This handout follows a small binder protein designed against an anti-sigma factor antagonist from Alteromonadales.

Target sequence (possibly one domain of a longer protein): MSLSNEKVNDSTIVINIDEQRFDAVTAPRFKQYFLDTVGAQSCNVVLDLSRVNFMDSSGLGVLISSLKHLNSQGAIVLVGIQSNVQALMTLTRMDRLFPQCANVEEALNLAVS

Starting binder, 83 residues: SVEDDPIYQTLKEIVAEAKTPEELVARVAVLLSYLLEEDELDAAVKTLNKYRPEVDRILAENPQLVQALKDQLMILADIAARQ

Predicted complex (target, then binder):
């Protein structure tokens, strides 16, 4: 399995994607893992995408659906976005929905404050 | 009414805001992918058929959108078949 998670505290979970592609093939596997990991709880998810070098509209659709699954108090913070993925986020206007950090430590500092 | 339908309103906003055919295609593809993940794609098709004259006008004014919808629906059909 190329997915892992760490529960930092009661309200914050880090999910790592050890895949190079986040697309129509791999994104559905992430969605199931996200649901199993988060369950019905309200939380902040730090999503480490640093190994991902390709994402498409199917990947973004899964991210939006995952964000909707969290209640109004939850968020998904993206970490380690590579340039191809950043370009897609900007082109689709999805950069406004997903806060972005350079690394997990920075994202955790935002979640604490 | 068509003006109250959130799927139709989202499509109109994308068409109004997109500055390039590339942006238009990308944003519509994301919308369709989201609707599949929410199991709302069938409802979206039903809504678009209900408002066919308005949708036909949008498609006539945005020919790049026709090809984009076709391409994205083929991808999403493959995804649905695997689930």
């Amino acid at each position: 399995m190329s997915l892992s998670n760490e529960k930092v505290n009661d309200s914050t979970i880090v999910i790592n994607i050890d895949e190079q592609r986040f697309d129509a093939v791999t994104a559905p596997r992430f969605k199931q893992y996200f649901l199993d990991t988060v369950g019905a709880q309200s939380c902040n998810v730090v999503l480490d995408l640093s190994r991902v070098n390709f994402m498409d509209s199917s990947g973004l659709g899964v991210l939006i659906s995952s964000l909707k699954h969290l209640n109004s108090q939850g968020a998904i913070v993206l970490v380690g976005i590579q340039s191809n993925v950043q370009a897609l986020m900007t082109l689709t206007r999805m950069d406004r929905l997903f806060p972005q950090c350079a690394n997990v430590e920075e994202a955790l500092n935002l979640a604490v404050s | 009414s068509v003006e109250d339908d959130p799927i139709y309103q989202t499509l109109k906003e994308i068409v109004a805001e997109a500055k390039t055919p590339e942006e238009l295609v990308a944003r519509v593809a994301v919308l369709l992918s989201y609707l599949l993940e929410e199991d709302e794609l069938d409802a979206a098709v039903k809504t678009l058929n209900k408002y066919r004259p308005e949708v036909d006008r949008i498609l006539a004014e945005n020919p790049q959108l026709v090809q984009a919808l076709k391409d994205q629906l083929m991808i999403l059909a493959d995804i649905a078949a695997r689930q």

All structures and binding outcomes here are computed, not measured.

Trial 1: V30Q/Q72N/I79W

Is the binding of the binder to the target lower or higher after V30Q/Q72N/I79W? The running best is the starting design. Its Val30, on helix 2, sits against the target's Ser57, Leu60 and Thr92. On the binder's helix 4, Gln72 hydrogen-bonds to the target's Ser57 and Ile79 rests on its Ala24.

Prediction: Lower, by a large margin. The model finds no trustworthy placement for this candidate, so its new contacts cannot be read. A polar Gln30 probably suits the target's greasy Leu60 poorly, but three substitutions arrive together and none can be singled out. The running best stays as it is.

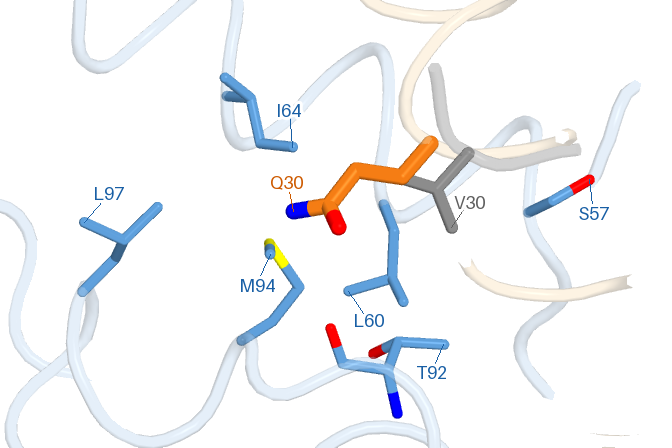
V30Q, with the old side chain in gray, the new one in orange and the target's Ser57, Leu60, Ile64, Thr92, Met94 and Leu97 in blue; the variant is laid onto the earlier design's pose. In every panel, a dashed line is a polar contact in that particular model; the discussion ignores those that don't recur across predictions.

Trial 2: Y34V/I79V/Q83E

Say whether Y34V/I79V/Q83E raises binding. The binder's Tyr34, on helix 2, touches the target's Ile64, Ser65 and Lys68 and hydrogen-bonds to Lys68. Ile79 rests on the target's Ala24, and Gln83, the binder's last residue, only grazes its Pro28.

Prediction: It doesn't; binding is flat. Val34 keeps only Ile64, Val79 keeps Ala24, and Glu83 finds no lasting partner. Elsewhere, the binder's Glu38 loses its salt bridge with the target's Lys68, while Gln72 gains a hydrogen bond to Ser58. The nonpolar contact Val34 keeps with Ile64 may be what matters most at that position. Nothing is carried forward.

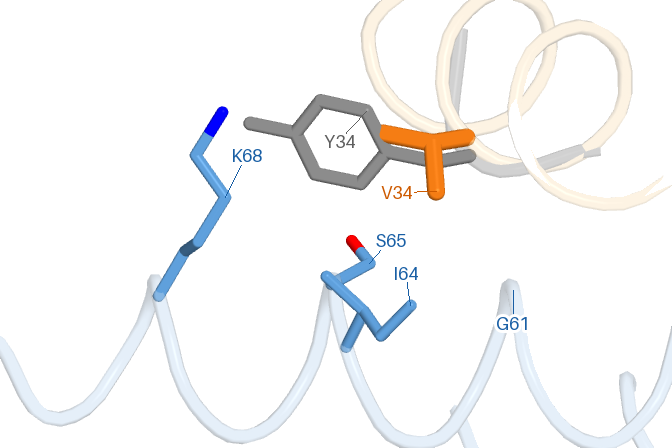
Y34V beside the target's Gly61, Ile64, Ser65 and Lys68.

Trial 3: V30P/Y34Q/E38R

Is V30P/Y34Q/E38R likely to make the binder stickier toward the target? All three positions lie on the binder's helix 2. Val30 and Tyr34 make the contacts described above, and Glu38 hydrogen-bonds to the target's Ser65 and forms a salt bridge with its Lys68.

Prediction: No, likely far less sticky. Again the model offers no dependable placement. One likely factor is charge: Arg38 would face the target's Lys68 with repulsion where Glu38 offers attraction. The three effects cannot be separated, and the starting design remains the running best.

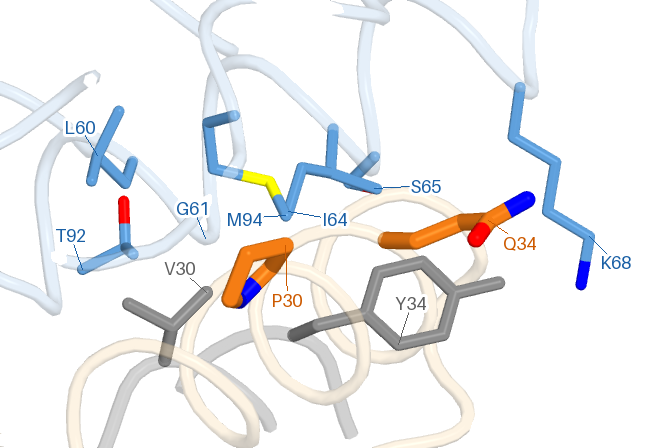
V30P and Y34Q near the target's Leu60, Gly61, Ile64, Ser65, Lys68, Thr92 and Met94, with the variant laid onto the earlier design's pose.

Trial 4: N49D/D56E/L76K

Hey, N49D/D56E/L76K: good idea or bad idea for binding? The binder's Asn49 and Asp56, both on helix 3, have no steady contact with the target. Leu76, on helix 4, just grazes the target's Ser58.

Prediction: Good idea, affinity rises, and by a lot. All three substitutions are carried into the new running best. Yet the changed residues touch no more than before: Asp49 and Glu56 reach nothing, and Lys76 still grazes Ser58. The differences lie elsewhere. The binder's Asp5 now meets the target's Lys68, and Ile7 meets Leu67 and Lys68. In exchange, Glu22 loses Leu91, Glu23 loses its salt bridge with Arg93, and Arg27 loses Thr92. The contacts don't explain how these substitutions produce the gain, or which of them matters.

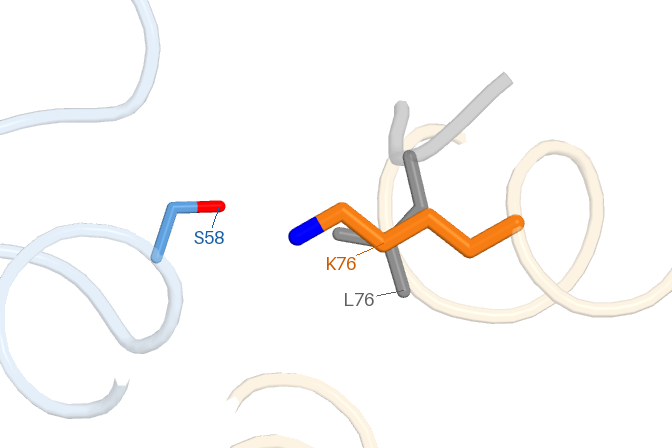
L76K beside the target's Ser58.

Trial 5: A60K

Statement: A60K would impair recognition of the target. True? Ala60 sits on the binder's helix 3 and has no steady contact with the target.

Prediction: Not true; recognition stays steady. Lys60 touches nothing on the target either, which probably explains why even a long, charged side chain makes no difference. The substitution is not carried forward.

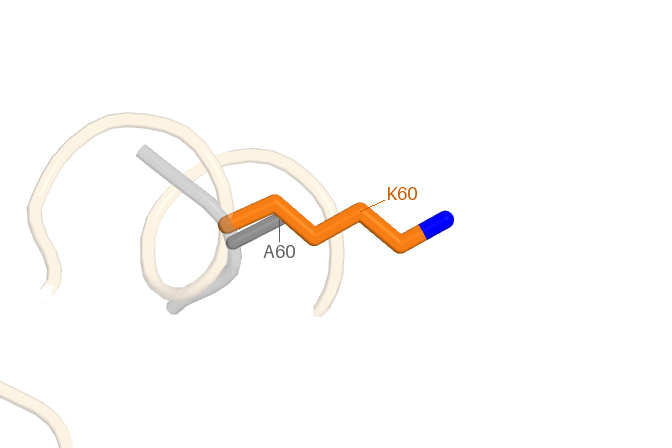
A60K, with no target residue close enough to be drawn.

Trial 6: Q72F

Does the Q72F variant show enhanced affinity over the running best? In that design the binder's Gln72, on helix 4, hydrogen-bonds to the target's Asp56, Ser57 and Ser58.

Prediction: Yes, enhanced, by a clear margin though a smaller one than in Trial 4. Q72F joins the running best. Phe72 gives up all three hydrogen bonds and makes no steady contact of its own. Around it, the binder's Glu22 regains the target's Leu91, Ser33 settles on Ser57, and Gln67 meets Phe54, while Val30 lets go of Ser57. The substitution is alone, so the gain belongs to it, but the benefit looks indirect and the contacts don't show its cause.

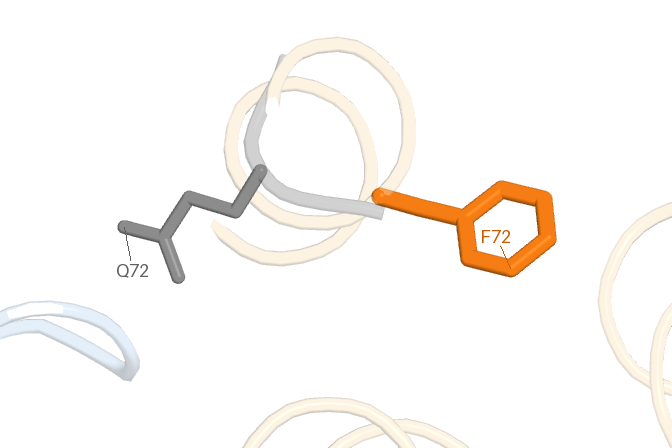
Q72F, with the old binder laid onto the new pose and no target residue close enough to be drawn.

Trial 7: E22M/Y34K/E37L

Is the binding of the binder to the target lower or higher after E22M/Y34K/E37L? On the binder's helix 2, Glu22 touches the target's Leu91 and Tyr34 touches Ile64 and Ser65. Glu37 forms a salt bridge with the target's Lys31 and also touches Val62 and Ser65.

Prediction: Lower, and by a great deal. No reliable placement emerges. Lys34 would bring a charge to the nonpolar Ile64, a likely problem, though the grouping hides each substitution's share. The running best stands.

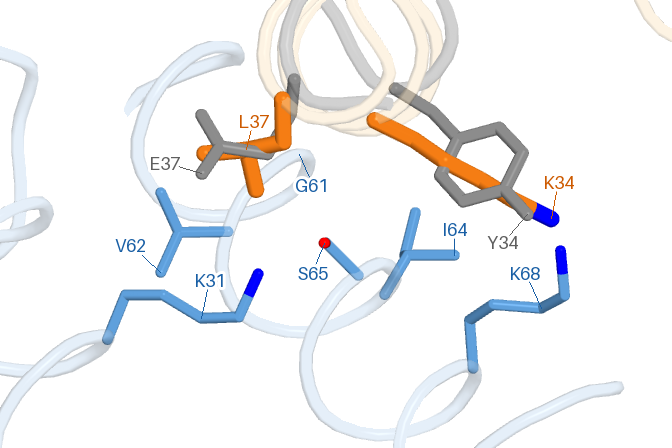
E37L and Y34K near the target's Lys31, Gly61, Val62, Ile64, Ser65 and Lys68, with the variant laid onto the earlier design's pose.

Trial 8: E22K/A26G/E37I

Say whether E22K/A26G/E37I raises binding. The binder's Glu22 and Ala26 both touch the target's Leu91, and Glu37 has the salt bridge and contacts just described.

Prediction: It doesn't; binding is flat. Lys22 still touches Leu91, and Gly26 merely grazes Thr92. Ile37 gives up the salt bridge with Lys31 but rests on Gly61 and Val62, a nonpolar contact that may make up for it. Elsewhere, Val30 gains Ser57 and Tyr34 gains Lys68, while Ser33 loses a hydrogen bond to the backbone of Ser57 and Asp71 loses its packing there. The running best is kept.

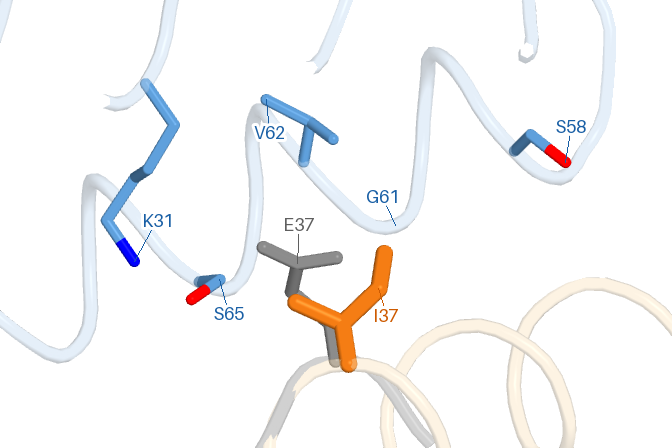
E37I beside the target's Lys31, Ser58, Gly61, Val62 and Ser65.

Trial 9: S1D/A29L/L65F

Is S1D/A29L/L65F likely to make the binder stickier toward the target? Ser1 and Leu65 lie in loops of the binder, without steady target contact. Ala29, on helix 2, skims the target's Ser57.

Prediction: No, likely unchanged. Leu29 still only skims Ser57, and Asp1 and Phe65 reach nothing. The binder's Ser33 loses a hydrogen bond to Ser57, without visible cost. These sites probably matter little because they had so little contact to lose. None of the three is adopted.

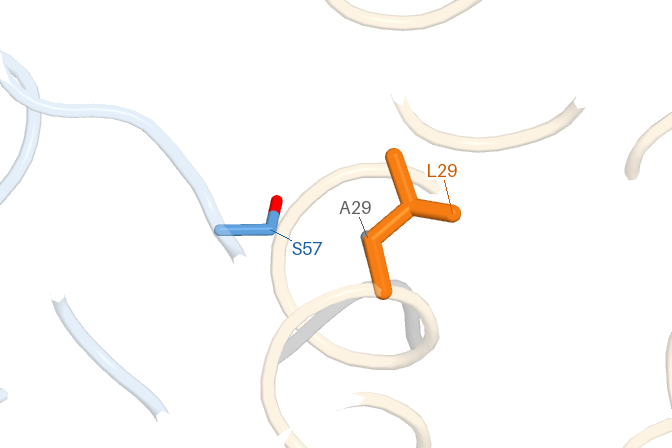
A29L beside the target's Ser57.

Trial 10: D49N/P53K/D71E

Hey, D49N/P53K/D71E: good idea or bad idea for binding? D49N reverses a substitution carried since Trial 4. Asp49 and Pro53, on the binder's helix 3, have no steady target contact. Asp71, on helix 4, hydrogen-bonds to the target's Ser57, both side chain and backbone, despite the like charge of the target's Asp56 nearby.

Prediction: Bad idea; binding drops sharply. The model has no confidence in any placement. Glu71 keeps the charge but is longer, so it may fit poorly against Ser57. D49N or P53K could equally be to blame. The running best is unchanged.

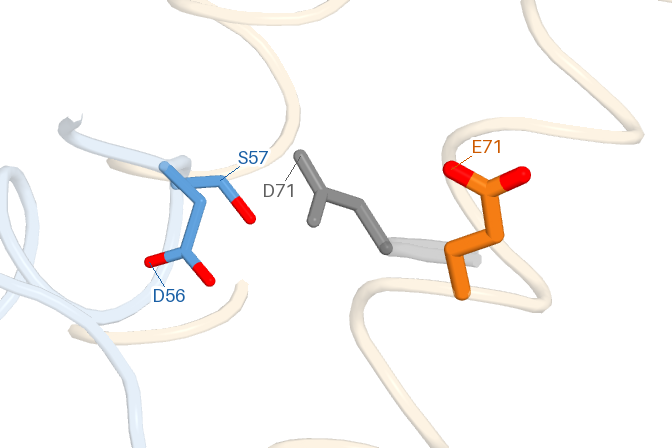
D71E near the target's Asp56 and Ser57, with the variant laid onto the earlier design's pose.

Trial 11: L11V/E22N/Y34F

Statement: L11V/E22N/Y34F would impair recognition of the target. True? The binder's Leu11, on helix 1, touches the target's Ile64. Glu22 touches Leu91, and Tyr34 touches Ile64 and Ser65.

Prediction: Not true; recognition stays steady. Val11 keeps Ile64, Asn22 only brushes Leu91, and Phe34 touches Ile64, Ser65 and Lys68. Val30 and Glu38 pick up packing on Ser57 and Ser65, while Asp71 loses its packing on Ser57 and the hydrogen bond to that residue's backbone. Phe34 keeps the aromatic ring, so the hydroxyl of Tyr34 is probably dispensable. Nothing is carried forward.

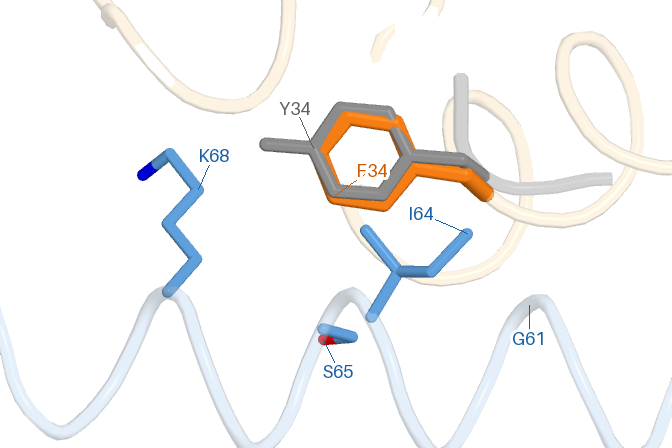
Y34F beside the target's Gly61, Ile64, Ser65 and Lys68.

Trial 12: D5N/E22F/Y34R

Does the D5N/E22F/Y34R variant show enhanced affinity over the running best? The binder's Asp5, in a loop, touches the target's Lys68. Glu22 and Tyr34 make the same contacts as in the previous trial.

Prediction: No, strongly diminished. The pose cannot be trusted. As with Lys34 in Trial 7, Arg34 would set a positive charge against Ile64, which is a likely cause but not an isolated one. The running best holds.

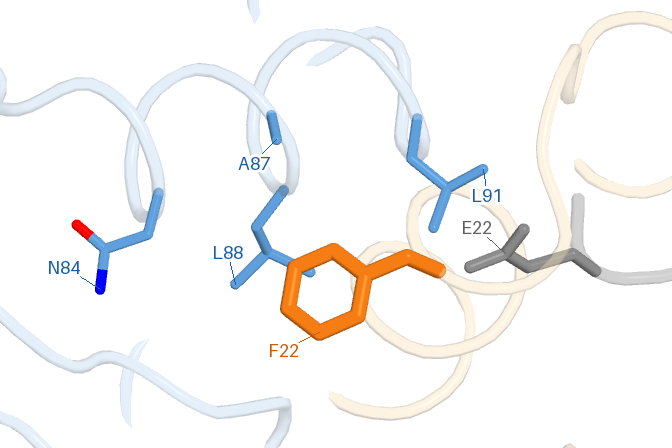
E22F near the target's Asn84, Ala87, Leu88 and Leu91, with the variant laid onto the earlier design's pose.

Trial 13: A29S

Is the binding of the binder to the target lower or higher after A29S? Ala29, on the binder's helix 2, skims the target's Ser57.

Prediction: Neither; essentially the same. Ser29 skims Ser57 too, and neighboring Val30 gains contact with it. One small side chain replaces another at the interface's edge, so little probably changes. The substitution is left out.

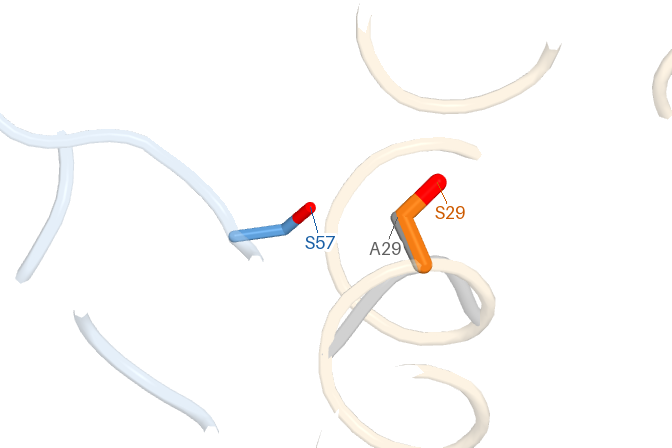
A29S beside the target's Ser57.

Trial 14: E23A

Say whether E23A raises binding. Glu23, on the binder's helix 2, touches the target's Leu91.

Prediction: It doesn't; binding is flat. Ala23 barely reaches Leu91, while Val30 gains Ser57. With only one substitution the reading is direct: neither the charge nor the length of Glu23 seems needed. The running best stays.

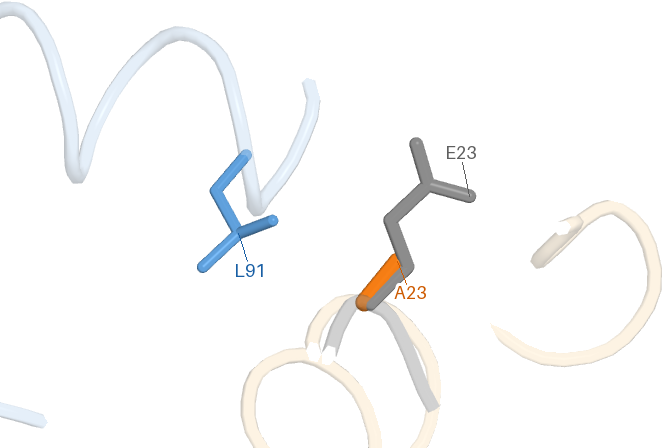
E23A beside the target's Leu91.

Trial 15: E17R/E22Y/Q67L

Is E17R/E22Y/Q67L likely to make the binder stickier toward the target? The binder's Glu17, on helix 1, forms a salt bridge with the target's Arg96. Glu22 touches Leu91, and Gln67, on helix 4, touches Phe54.

Prediction: No, likely unchanged. Arg17 has no steady partner, Tyr22 just grazes Leu91, and Leu67 keeps Phe54. Val30 gains Ser57 and Tyr34 gains Lys68. The binder's Glu13 also pairs with Arg96 in the running best, which may cushion the loss of Glu17. None of the three is kept.

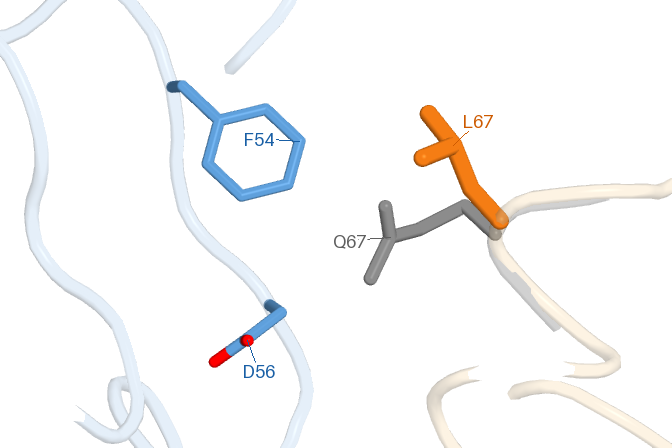
Q67L beside the target's Phe54 and Asp56.

Trial 16: V30F

Hey, V30F: good idea or bad idea for binding? The binder's Val30 now touches the target's Leu60 and Thr92.

Prediction: Bad idea; binding drops steeply. Phe30 actually touches more of the target: Leu60, Ile64, Thr92 and Met94. Meanwhile the binder's Thr10 loses Arg96, and Asp71 loses its hydrogen bond to the backbone of Ser57. The larger ring is probably too bulky here and disturbs contacts elsewhere. V30F is not carried forward.

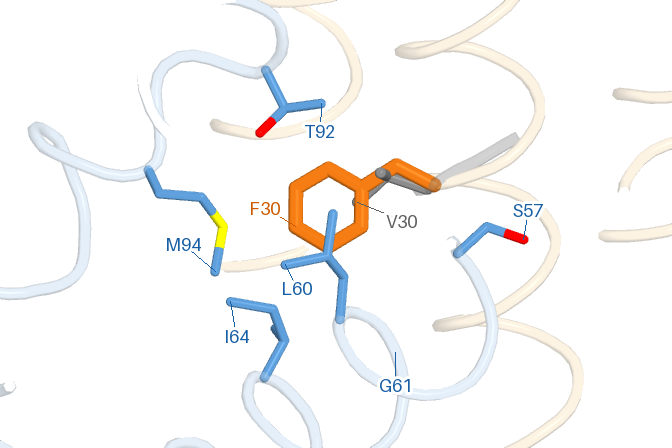
V30F beside the target's Ser57, Leu60, Gly61, Ile64, Thr92 and Met94.

The overall best

The best design is the start plus N49D/D56E/L76K and Q72F, with predicted binding far stronger than the start's.

Final binder: SVEDDPIYQTLKEIVAEAKTPEELVARVAVLLSYLLEEDELDAAVKTLDKYRPEVERILAENPQLVQALKDFLMIKADIAARQ

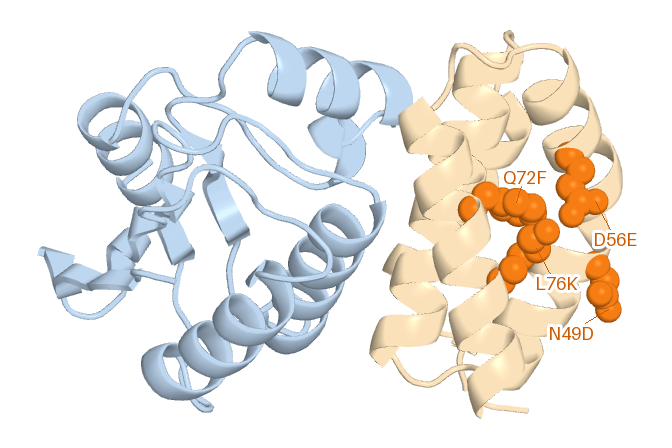
The whole final complex, with the target in pale blue, the binder in pale orange and the side chains that differ from the start as orange spheres.

What this target wants from a binder

The predictions favor a compact, nonpolar side chain at position 30, facing the target's Leu60 and Thr92. Phe alone costs a great deal there, and Gln and Pro appear only in groups that fail.

Position 34, against Ile64, favors an uncharged, largely nonpolar side chain. Tyr, Val and Phe all serve, while Lys, Arg and Gln each sit in losing groups, so the warning against them is strong but not proven.

Acidic residues suit the target's basic patches: positions 5 and 38 near Lys68, 13 and 17 near Arg96, 37 near Lys31. Not every pair is essential, since groups containing E17R or E37I hold steady. Reversing the charge at 38 is best avoided, though it was tried only in company.

Around Leu91 the demands are loose. Position 23 accepts Ala, and position 22 accepts Lys, Asn or Tyr within groups that hold steady. Asp71 and Ser33 both hydrogen-bond to Ser57. Keeping Asp71 is the cautious choice, as its one replacement falls in a failing group.

Finally, counting contacts misleads. Q72F helps while losing its own, and V30F hurts while adding some. The predictions favor a well-fitted helix 2 over a bulkier one, and leave room for gains from residues that hardly touch the target.